A nanobody against ribosomal protein uL18

The surface covered by this nanobody lay near the C-terminal end of large ribosomal subunit protein uL18 from Cytomitobacter. It took in a helix rich in charged residues, the loop that finishes the chain, and a neighboring hydrophobic patch.

The target had this sequence: MSRLAISFCRRQQRRRYKLRLNNAGNRLRLSVFKSNKFIYAQAIDDANHITIASVSSNSKDFPKDSLKTYGMESFKWIGKQIADKLKAKNKTKIVFDIGGWKMHGCIKALADTARENGLEF

The nanobody binder started from this one: QVQLVESGGGLVQAGGSLRLSCAASGFTLSGHSVRWYRQAPGKEREWVAAIGSSLSTTYYADSVKGRFTISRDNAKNTVYLQMNSLKPEDTAVYYCNVIFLINVGRGIYYWGQGTQVTVSA

Predicted structure:
């Protein structure tokens, strides 16, 4: 095996190692989506390609009689529910994937409520 | 410099009460949410309670609901944790924290040094 092949393999391993360090926090990714009238939140384990927990204002558990399925209070409800589910799984350190969201309004309410209910981010 | 100092811990018999204080300096506590955490020997730090920027928004871990009360005195730049009906399982170092947001999805946590609570049987 040539020295060039060995050097290439070691450089590739270092790059892969650095990528794992950047993602080595073992933190779930909290992703929030909306559809026409509903809000969805997912906590995703990217390393294993699975969703650990999810909450939606379209679920049977959503209190439709007291909350609108889309609005400030529904975002707060989502934040609390996802925090409760992650606390039950002992996975409270997360990264928030804000995508195209802005730092105000309903998305801030979701994030603040999640933090106040024990998520760290 | 942002600083939090916890006080009010001590040794107490089961069934007793303690009031913890989280005093802030270097910033105005008004407008910030505050969280209490605790860490027992050999265990991970766990969330206990939170108070939002308003006096009407409080959250509690299931293990302390009905026994602990979090409150805020913005004039004294202090948050309190009233702990009643204490159990040996409540023995831990208690910490408060505040978060300064970089954006909706990430913040910098400032932690106090902690105060020891020991509950004897």
């Amino acid at each position: 095996m040539s020295r060039l092949a060995i050097s290439f393999c070691r450089r590739q391993q270092r790059r892969r190692y650095k990528l794992r360090l950047n993602n080595a926090g073992n933190r779930l990714r909290l992703s929030v989506f909306k559809s026409n009238k509903f809000i969805y939140a997912q906590a995703i384990d990217d390393a294993n390609h699975i969703t650990i927990a999810s909450v939606s204002s379209n679920s049977k558990d959503f209190p439709k009689d007291s909350l609108k399925t889309y609005g400030m209070e529904s975002f707060k409800w989502i934040g609390k529910q996802i925090a409760d589910k992650l606390k039950a799984k002992n996975k409270t350190k997360i990264v928030f994937d804000i995508g195209g969201w802005k730092m105000h309004g309903c998305i801030k309410a979701l994030a603040d409520t999640a933090r106040e209910n024990g998520l760290e981010f | 410099q942002v600083q939090l100092v916890e006080s009010g811990g001590g040794l107490v018999q089961a069934g007793g009460s303690l009031r913890l204080s989280c005093a802030a300096s270097g910033f105005t506590l008004s407008g910030h949410s505050v969280r209490w955490y605790r860490q027992a020997p050999g265990k991970e730090r766990e969330w206990v309670a939170a108070i939002g920027s308003s006096l009407s928004t409080t959250y509690y871990a299931d293990s302390v609901k009905g026994r602990f009360t979090i409150s805020r005195d913005n004039a004294k730049n202090t948050v309190y944790l009233q702990m009643n009906s204490l159990k040996p399982e409540d023995t831990a170092v208690y910490y408060c924290n505040v978060i300064f947001l970089i954006n909706v999805g990430r913040g910098i946590y400032y932690w106090g040094q902690g105060t020891q609570v020991t509950v004897s049987a």

Residues are numbered sequentially along each chain, without an antibody numbering scheme. Every structure and every effect on binding described here was computed, and none was measured.

At the start, the binder's S33, A50 and Y59 gathered around target E116, with framework residue W47 alongside. From CDR3, I99 lay against target R115, V104 reached the hydrophobic patch, and Y109 met the end of the target chain.

Trial 1 made two replacements, G to S at position 52 and G to Y at position 105, and the calculation favored the pair. In CDR2, position 52 only grazed target E116, before and after. In CDR3, glycine had hardly reached the target, whereas Y105 lay against target F96 and I98 and hydrogen-bonded to target R15. Tyrosine suits such a spot, with a ring for nonpolar neighbors and a hydroxyl for a polar one, although the gain belonged to the pair. Binder R35 and Y59 also picked up target E116 and K80, respectively. Both replacements were carried forward as the running best.

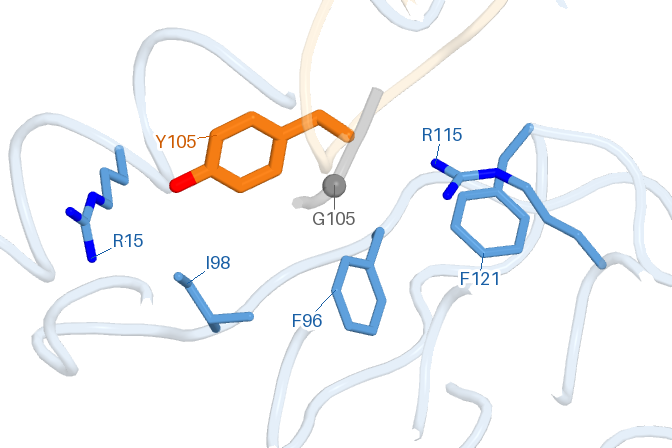
G to Y at position 105 near target R15, F96 and I98, with the old side chain in gray, the new one in orange and target residues in blue. The close-ups each come from a single predicted structure, whose polar contacts are dashed; some don't hold up in repeat predictions, and the text doesn't count them.

Trial 2 changed Y to T at position 59, in CDR2, and was strongly disfavored. The tyrosine had spanned target K80, E116 and N117. Threonine kept N117 and hydrogen-bonded to the backbone of E116 but no longer reached K80, and binder S33 and R35 lost their packing against E116. A new hydrogen bond apparently could not make up for a broad ring.

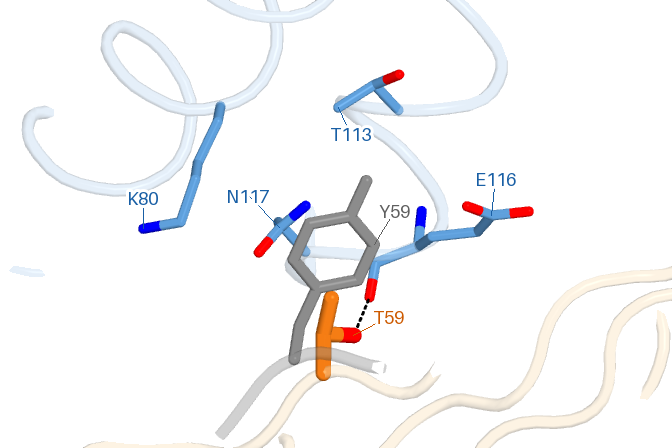
Y to T at position 59, with target K80, T113, E116 and N117.

In trial 3, R to Y at position 35 came with Y to D at position 59, and the calculation came down heavily against them. Both original binder residues had rested on target E116, where the positive charge of R35 was a natural match. The variant could not be placed reliably on the target, so its contacts were unknown and the two effects could not be separated.

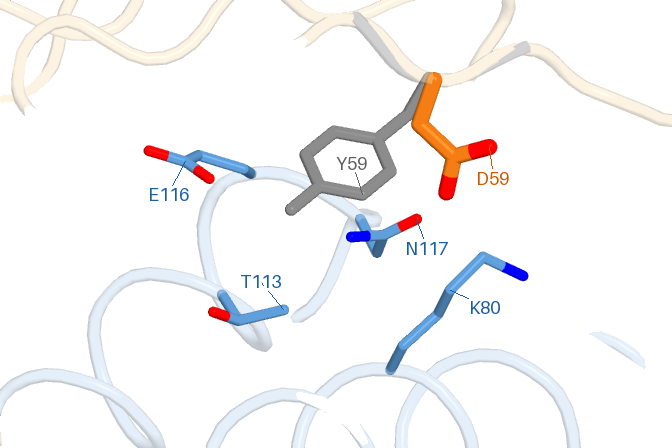
Y to D at position 59, laid onto the earlier design's pose, with target K80, T113, E116 and N117.

Trial 4 combined L to F at position 101 with G to R at position 107, a pairing that was also strongly disfavored. Binder L101 had leaned on target R115, while G107 had made a backbone-to-backbone hydrogen bond with target F121. No dependable model of the complex emerged. Both replacements added bulk to CDR3, so crowding was one possible cause.

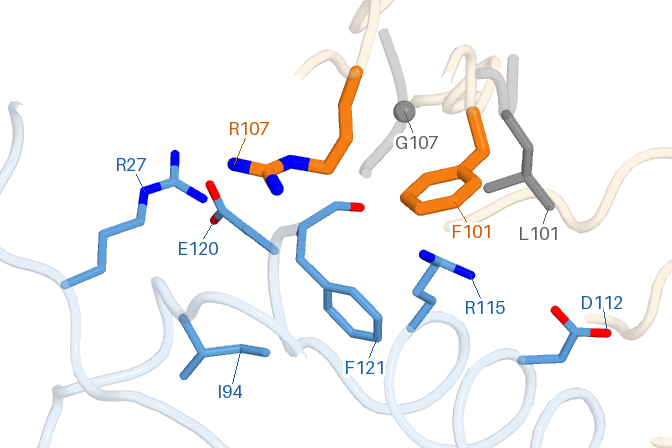
L to F at position 101 and G to R at position 107, laid onto the earlier design's pose, with target residues including R115, E120 and F121.

Trial 5 brought R to I at position 106 and Y to W at position 109, and the calculation disfavored them by a wide margin. Binder R106 had only brushed the target, but Y109 had lain against target E120 and hydrogen-bonded to the backbone of L119 and F121. Tryptophan is larger and lacks the hydroxyl, which may have mattered, but the binding position was too uncertain to tell.

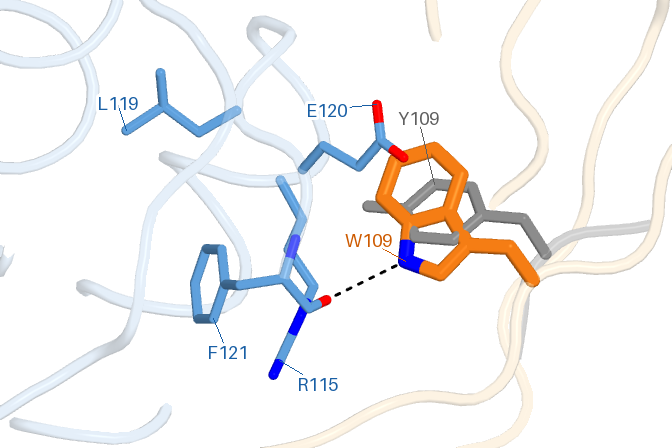
Y to W at position 109, with target R115, L119, E120 and F121.

Trial 6 made a single replacement, Y to F at position 105, and it was heavily disfavored. The ring stayed against target F96 and I98 and even added target M103 and I107. However, the hydrogen bond to target R15 disappeared, and binder V104 traded target F96 for K108. Since only a hydroxyl had been removed, that group seemed to matter, perhaps by setting how the loop sat on the patch.

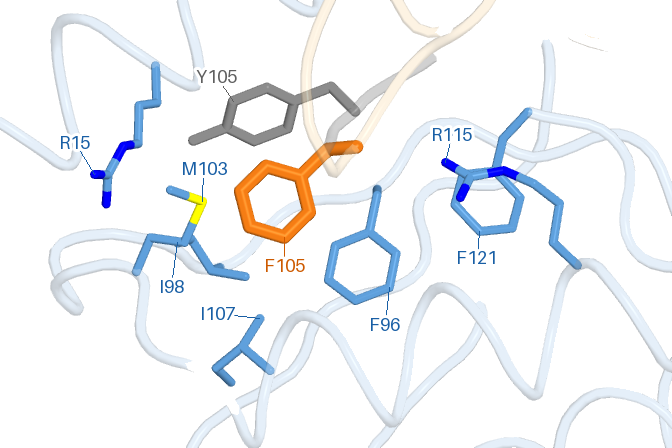
Y to F at position 105, with target residues including R15, F96, I98, M103 and I107.

For trial 7, the replacements were L to W at position 101 and V to E at position 104, and the calculation strongly disfavored the result. Besides the contact of binder L101 with target R115, this disturbed V104, which had nestled against target F96 and M103 and hydrogen-bonded through its backbone to R115. No trustworthy placement was found. Either a charge against nonpolar residues or the large new ring could have been responsible.

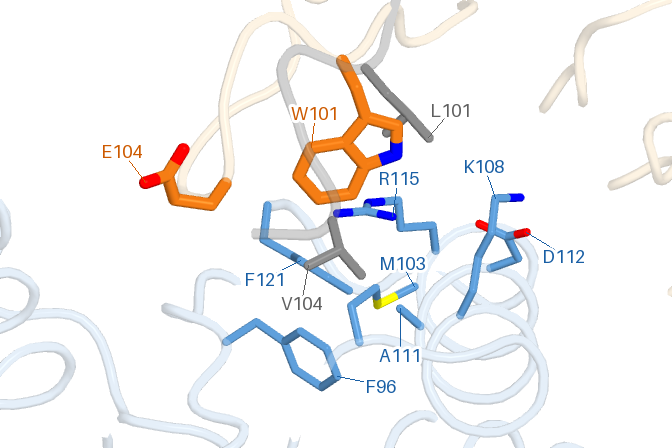
V to E at position 104 and L to W at position 101, laid onto the earlier design's pose, with target residues including F96, M103 and R115.

Trial 8 paired V to D at position 104 with Y to L at position 109 and was disfavored, though less severely. Aspartate gave up the valine's packing and only skimmed target F96 and R115. Leucine still touched target E120 but lost the tyrosine's hydrogen bonds to the target backbone, and binder G107 lost its bond to target F121. New backbone contacts made by binder R35 and Y37 apparently did not offset this loosening of CDR3.

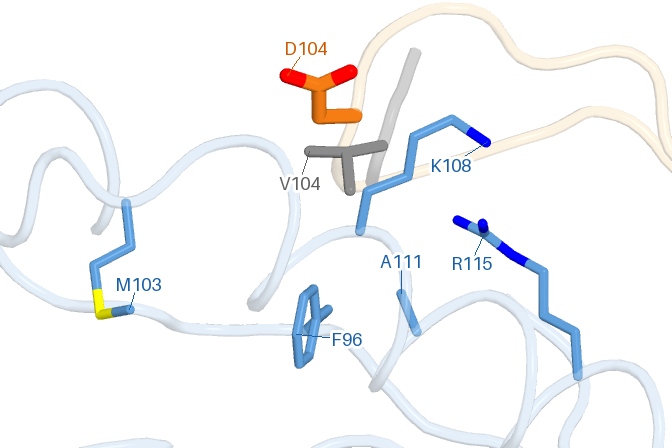
V to D at position 104, with target F96, M103, K108, A111 and R115.

With S to A at position 33 and Y to G at position 105, trial 9 was sharply disfavored by the calculation. Alanine still rested on target E116, as serine had. Glycine surrendered the packing on target F96 and I98 and the bond to R15, and binder R35 and Y59 lost the contacts gained in trial 1. This pointed to the missing tyrosine, though the alanine may have contributed.

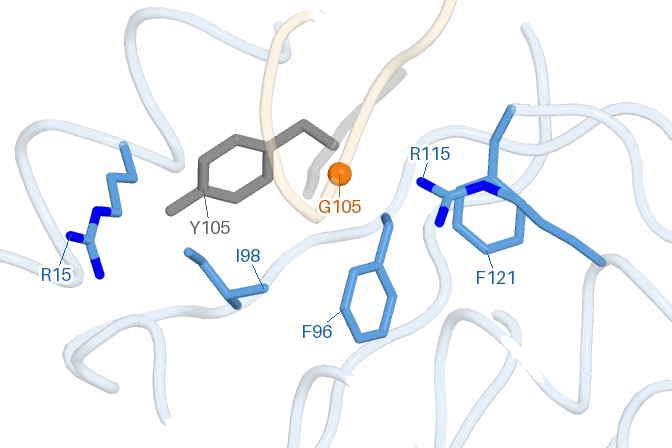
Y to G at position 105, with target R15, F96, I98, R115 and F121.

Trial 10 introduced S to T at position 53 and I to L at position 99, which together were strongly disfavored. Binder S53 had scarcely met target E116, while I99 had lain against target R115. The variant had no reliable placement, and the earlier contacts did not explain so large an effect from such conservative replacements.

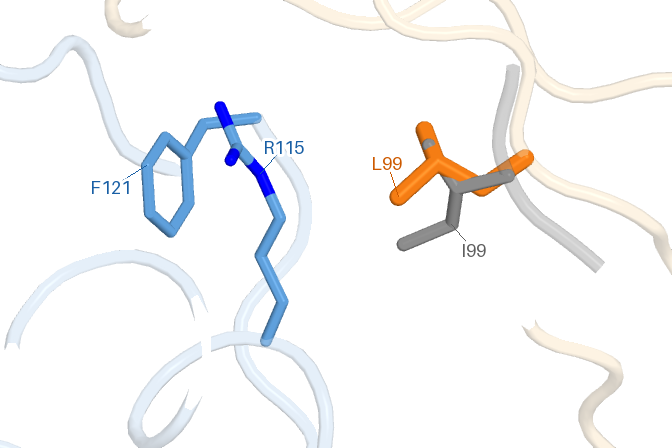
I to L at position 99, with target R115 and F121.

Trial 11 took G to R at position 107 alone, and the calculation again weighed heavily against it. No convincing complex was modelled, so this replacement was enough to produce an outcome like that of trial 4, leaving the phenylalanine there unjudged. With the binder's backbone hydrogen-bonded directly to target F121, a long, charged side chain probably had little room.

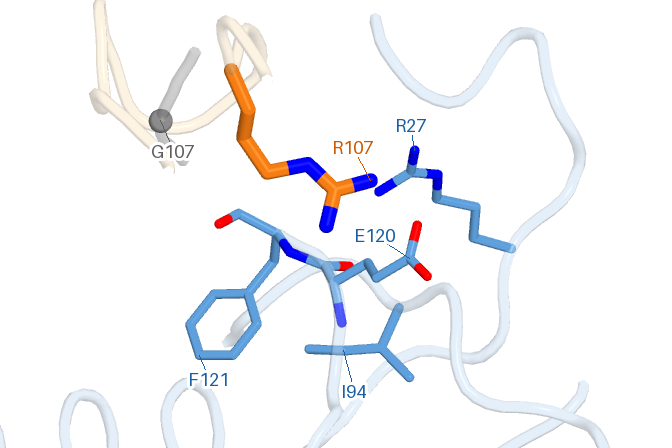
G to R at position 107, laid onto the earlier design's pose, with target R27, I94, E120 and F121.

Y to D at position 59, on its own in trial 12, was likewise strongly disfavored. The binder could not be positioned with confidence, so the aspartate alone could account for trial 3. Like threonine, it lacked the ring that had spanned target K80, E116 and N117, and its negative charge may also have been repelled by E116.

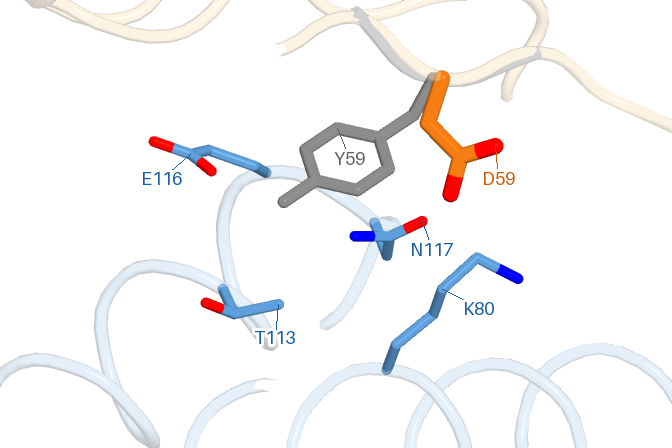
Y to D at position 59, laid onto the earlier design's pose, with target K80, T113, E116 and N117.

Trial 13 replaced Y with D at position 105 and was disfavored, although less than phenylalanine had been. Aspartate kept target F96 but lost I98 and the bond to R15, and binder L101 slipped off target R115. A negative charge might be partly tolerated near the target's arginines, but no salt bridge appeared, and the contacts did not explain why it outdid the aromatic ring.

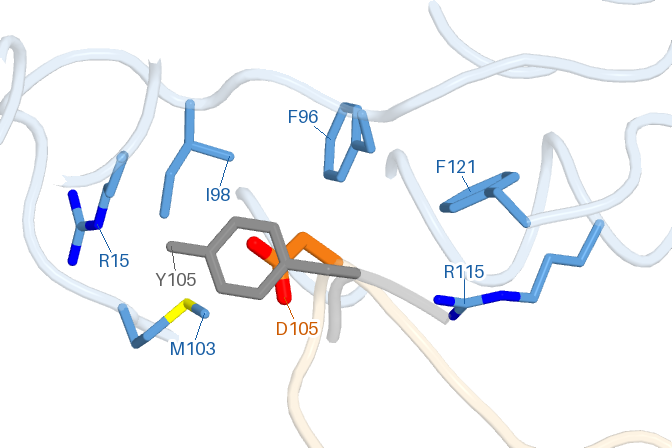
Y to D at position 105, with target residues including R15, F96, I98 and R115.

In trial 14, Y to L at position 105 joined G to N at position 107, and the calculation strongly disfavored the combination. Leucine had no hydroxyl to offer target R15, and asparagine added bulk where the binder's backbone met target F121. Either could have hurt, and the modelled placement was too doubtful to distinguish them.

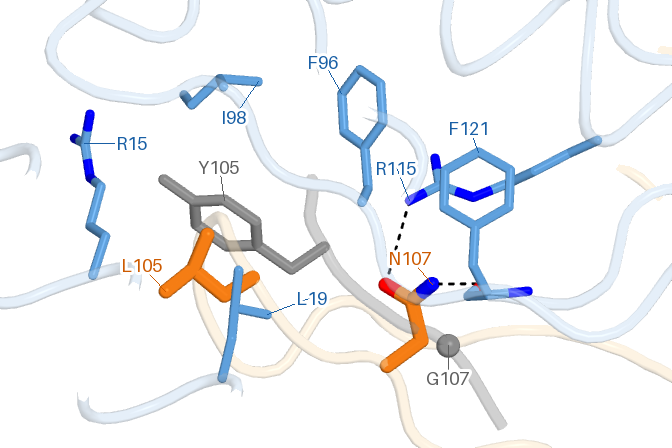
Y to L at position 105 and G to N at position 107, with target residues including R15, F96, I98 and F121.

Trial 15 changed G to A at position 107, and the calculation favored it. Alanine preserved the backbone hydrogen bond with target F121 and added packing against target R115. Binder S33 gained a hydrogen bond to target E116 and R35 one to the backbone of R115, while Y109 lost its bond to target L119. A methyl group seemed to fit where arginine had not, and it may also have stiffened the loop. This replacement was carried into the new running best.

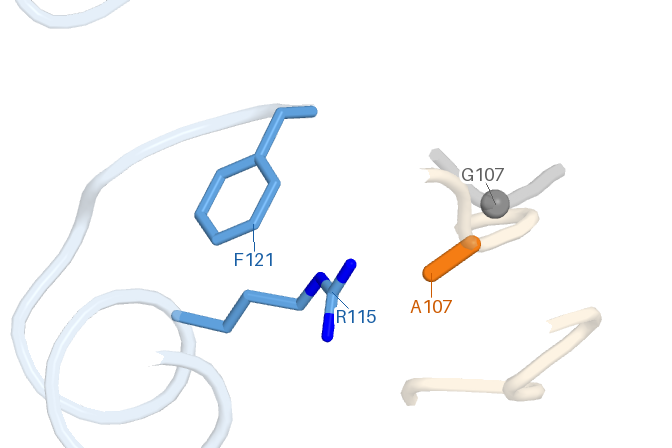
G to A at position 107, with target R115 and F121.

Trial 16, R to W at position 35, was heavily disfavored against that new running best. The binder's arginine had lain against target E116 and hydrogen-bonded to the backbone of R115 and L119. The variant yielded no reliable complex. A rigid, neutral ring presumably could not stand in for a flexible, positive side chain able to reach backbone oxygens.

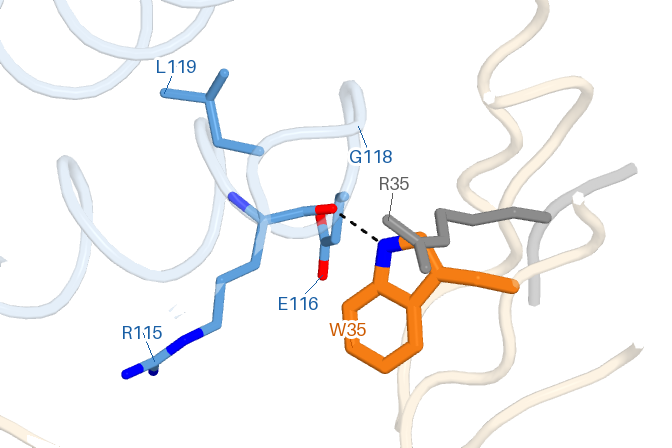
R to W at position 35, with target R115, E116, G118 and L119.

Trial 17 replaced A with T at position 50, and the calculation strongly disfavored it. The alanine had sat against target E116, which was also contacted by binder S33, R35, W47 and Y59. A branched side chain may have been too large there, though no secure placement was available to confirm this.

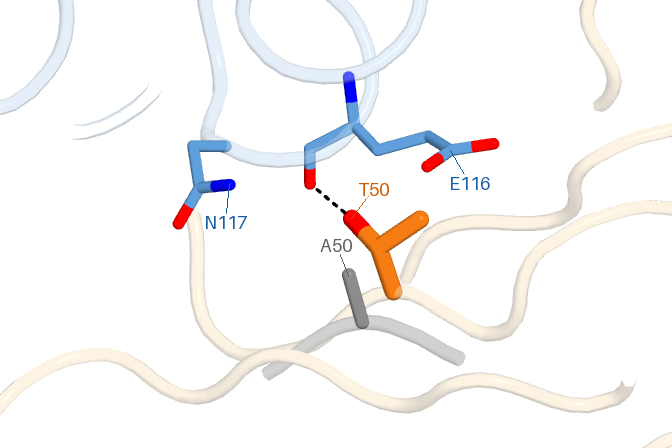
A to T at position 50, with target E116 and N117.

The best design overall came from trial 15, and the calculation strongly favored it over the start, with a confidently predicted interface. It carried G to S at position 52, G to Y at position 105 and G to A at position 107.

Its sequence was: QVQLVESGGGLVQAGGSLRLSCAASGFTLSGHSVRWYRQAPGKEREWVAAISSSLSTTYYADSVKGRFTISRDNAKNTVYLQMNSLKPEDTAVYYCNVIFLINVYRAIYYWGQGTQVTVSA

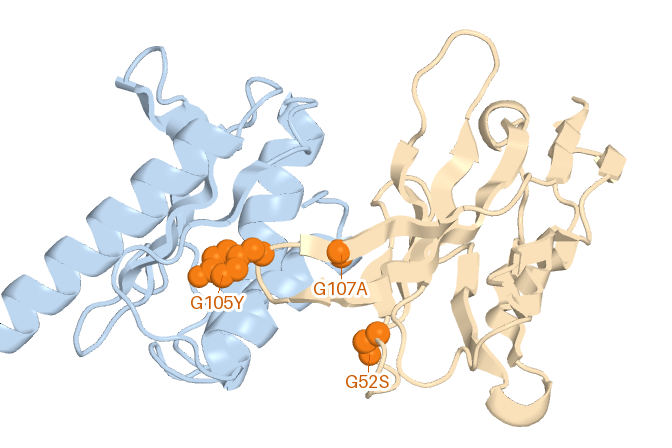
The whole final complex, with the target in pale blue, the binder in pale orange and the side chains that differ from the start as orange spheres.

The predictions favored a binder that closely surrounded target E116 and its neighbors. That meant arginine at position 35 to reach the target backbone, a small alanine at 50 and a broad tyrosine at 59, supported by S33 and W47. In CDR3, they favored tyrosine at 105 against target F96 and I98, although its hydrogen bond to R15 was not evident in the final model. They also favored alanine at 107, small enough to touch target R115 while keeping the backbone bond to F121. Binder I99 and L101 on target R115, V104 on the hydrophobic patch and Y109 at the chain's end completed the interface, but these were only changed in pairs, so their individual needs were less certain.

The things to avoid, on these predictions, were larger or branched side chains in the close quarters of positions 35 and 50, a long side chain at 107, a short or acidic one at 59, loss of the tyrosine at 105 even to phenylalanine, and probably a negative charge at 104.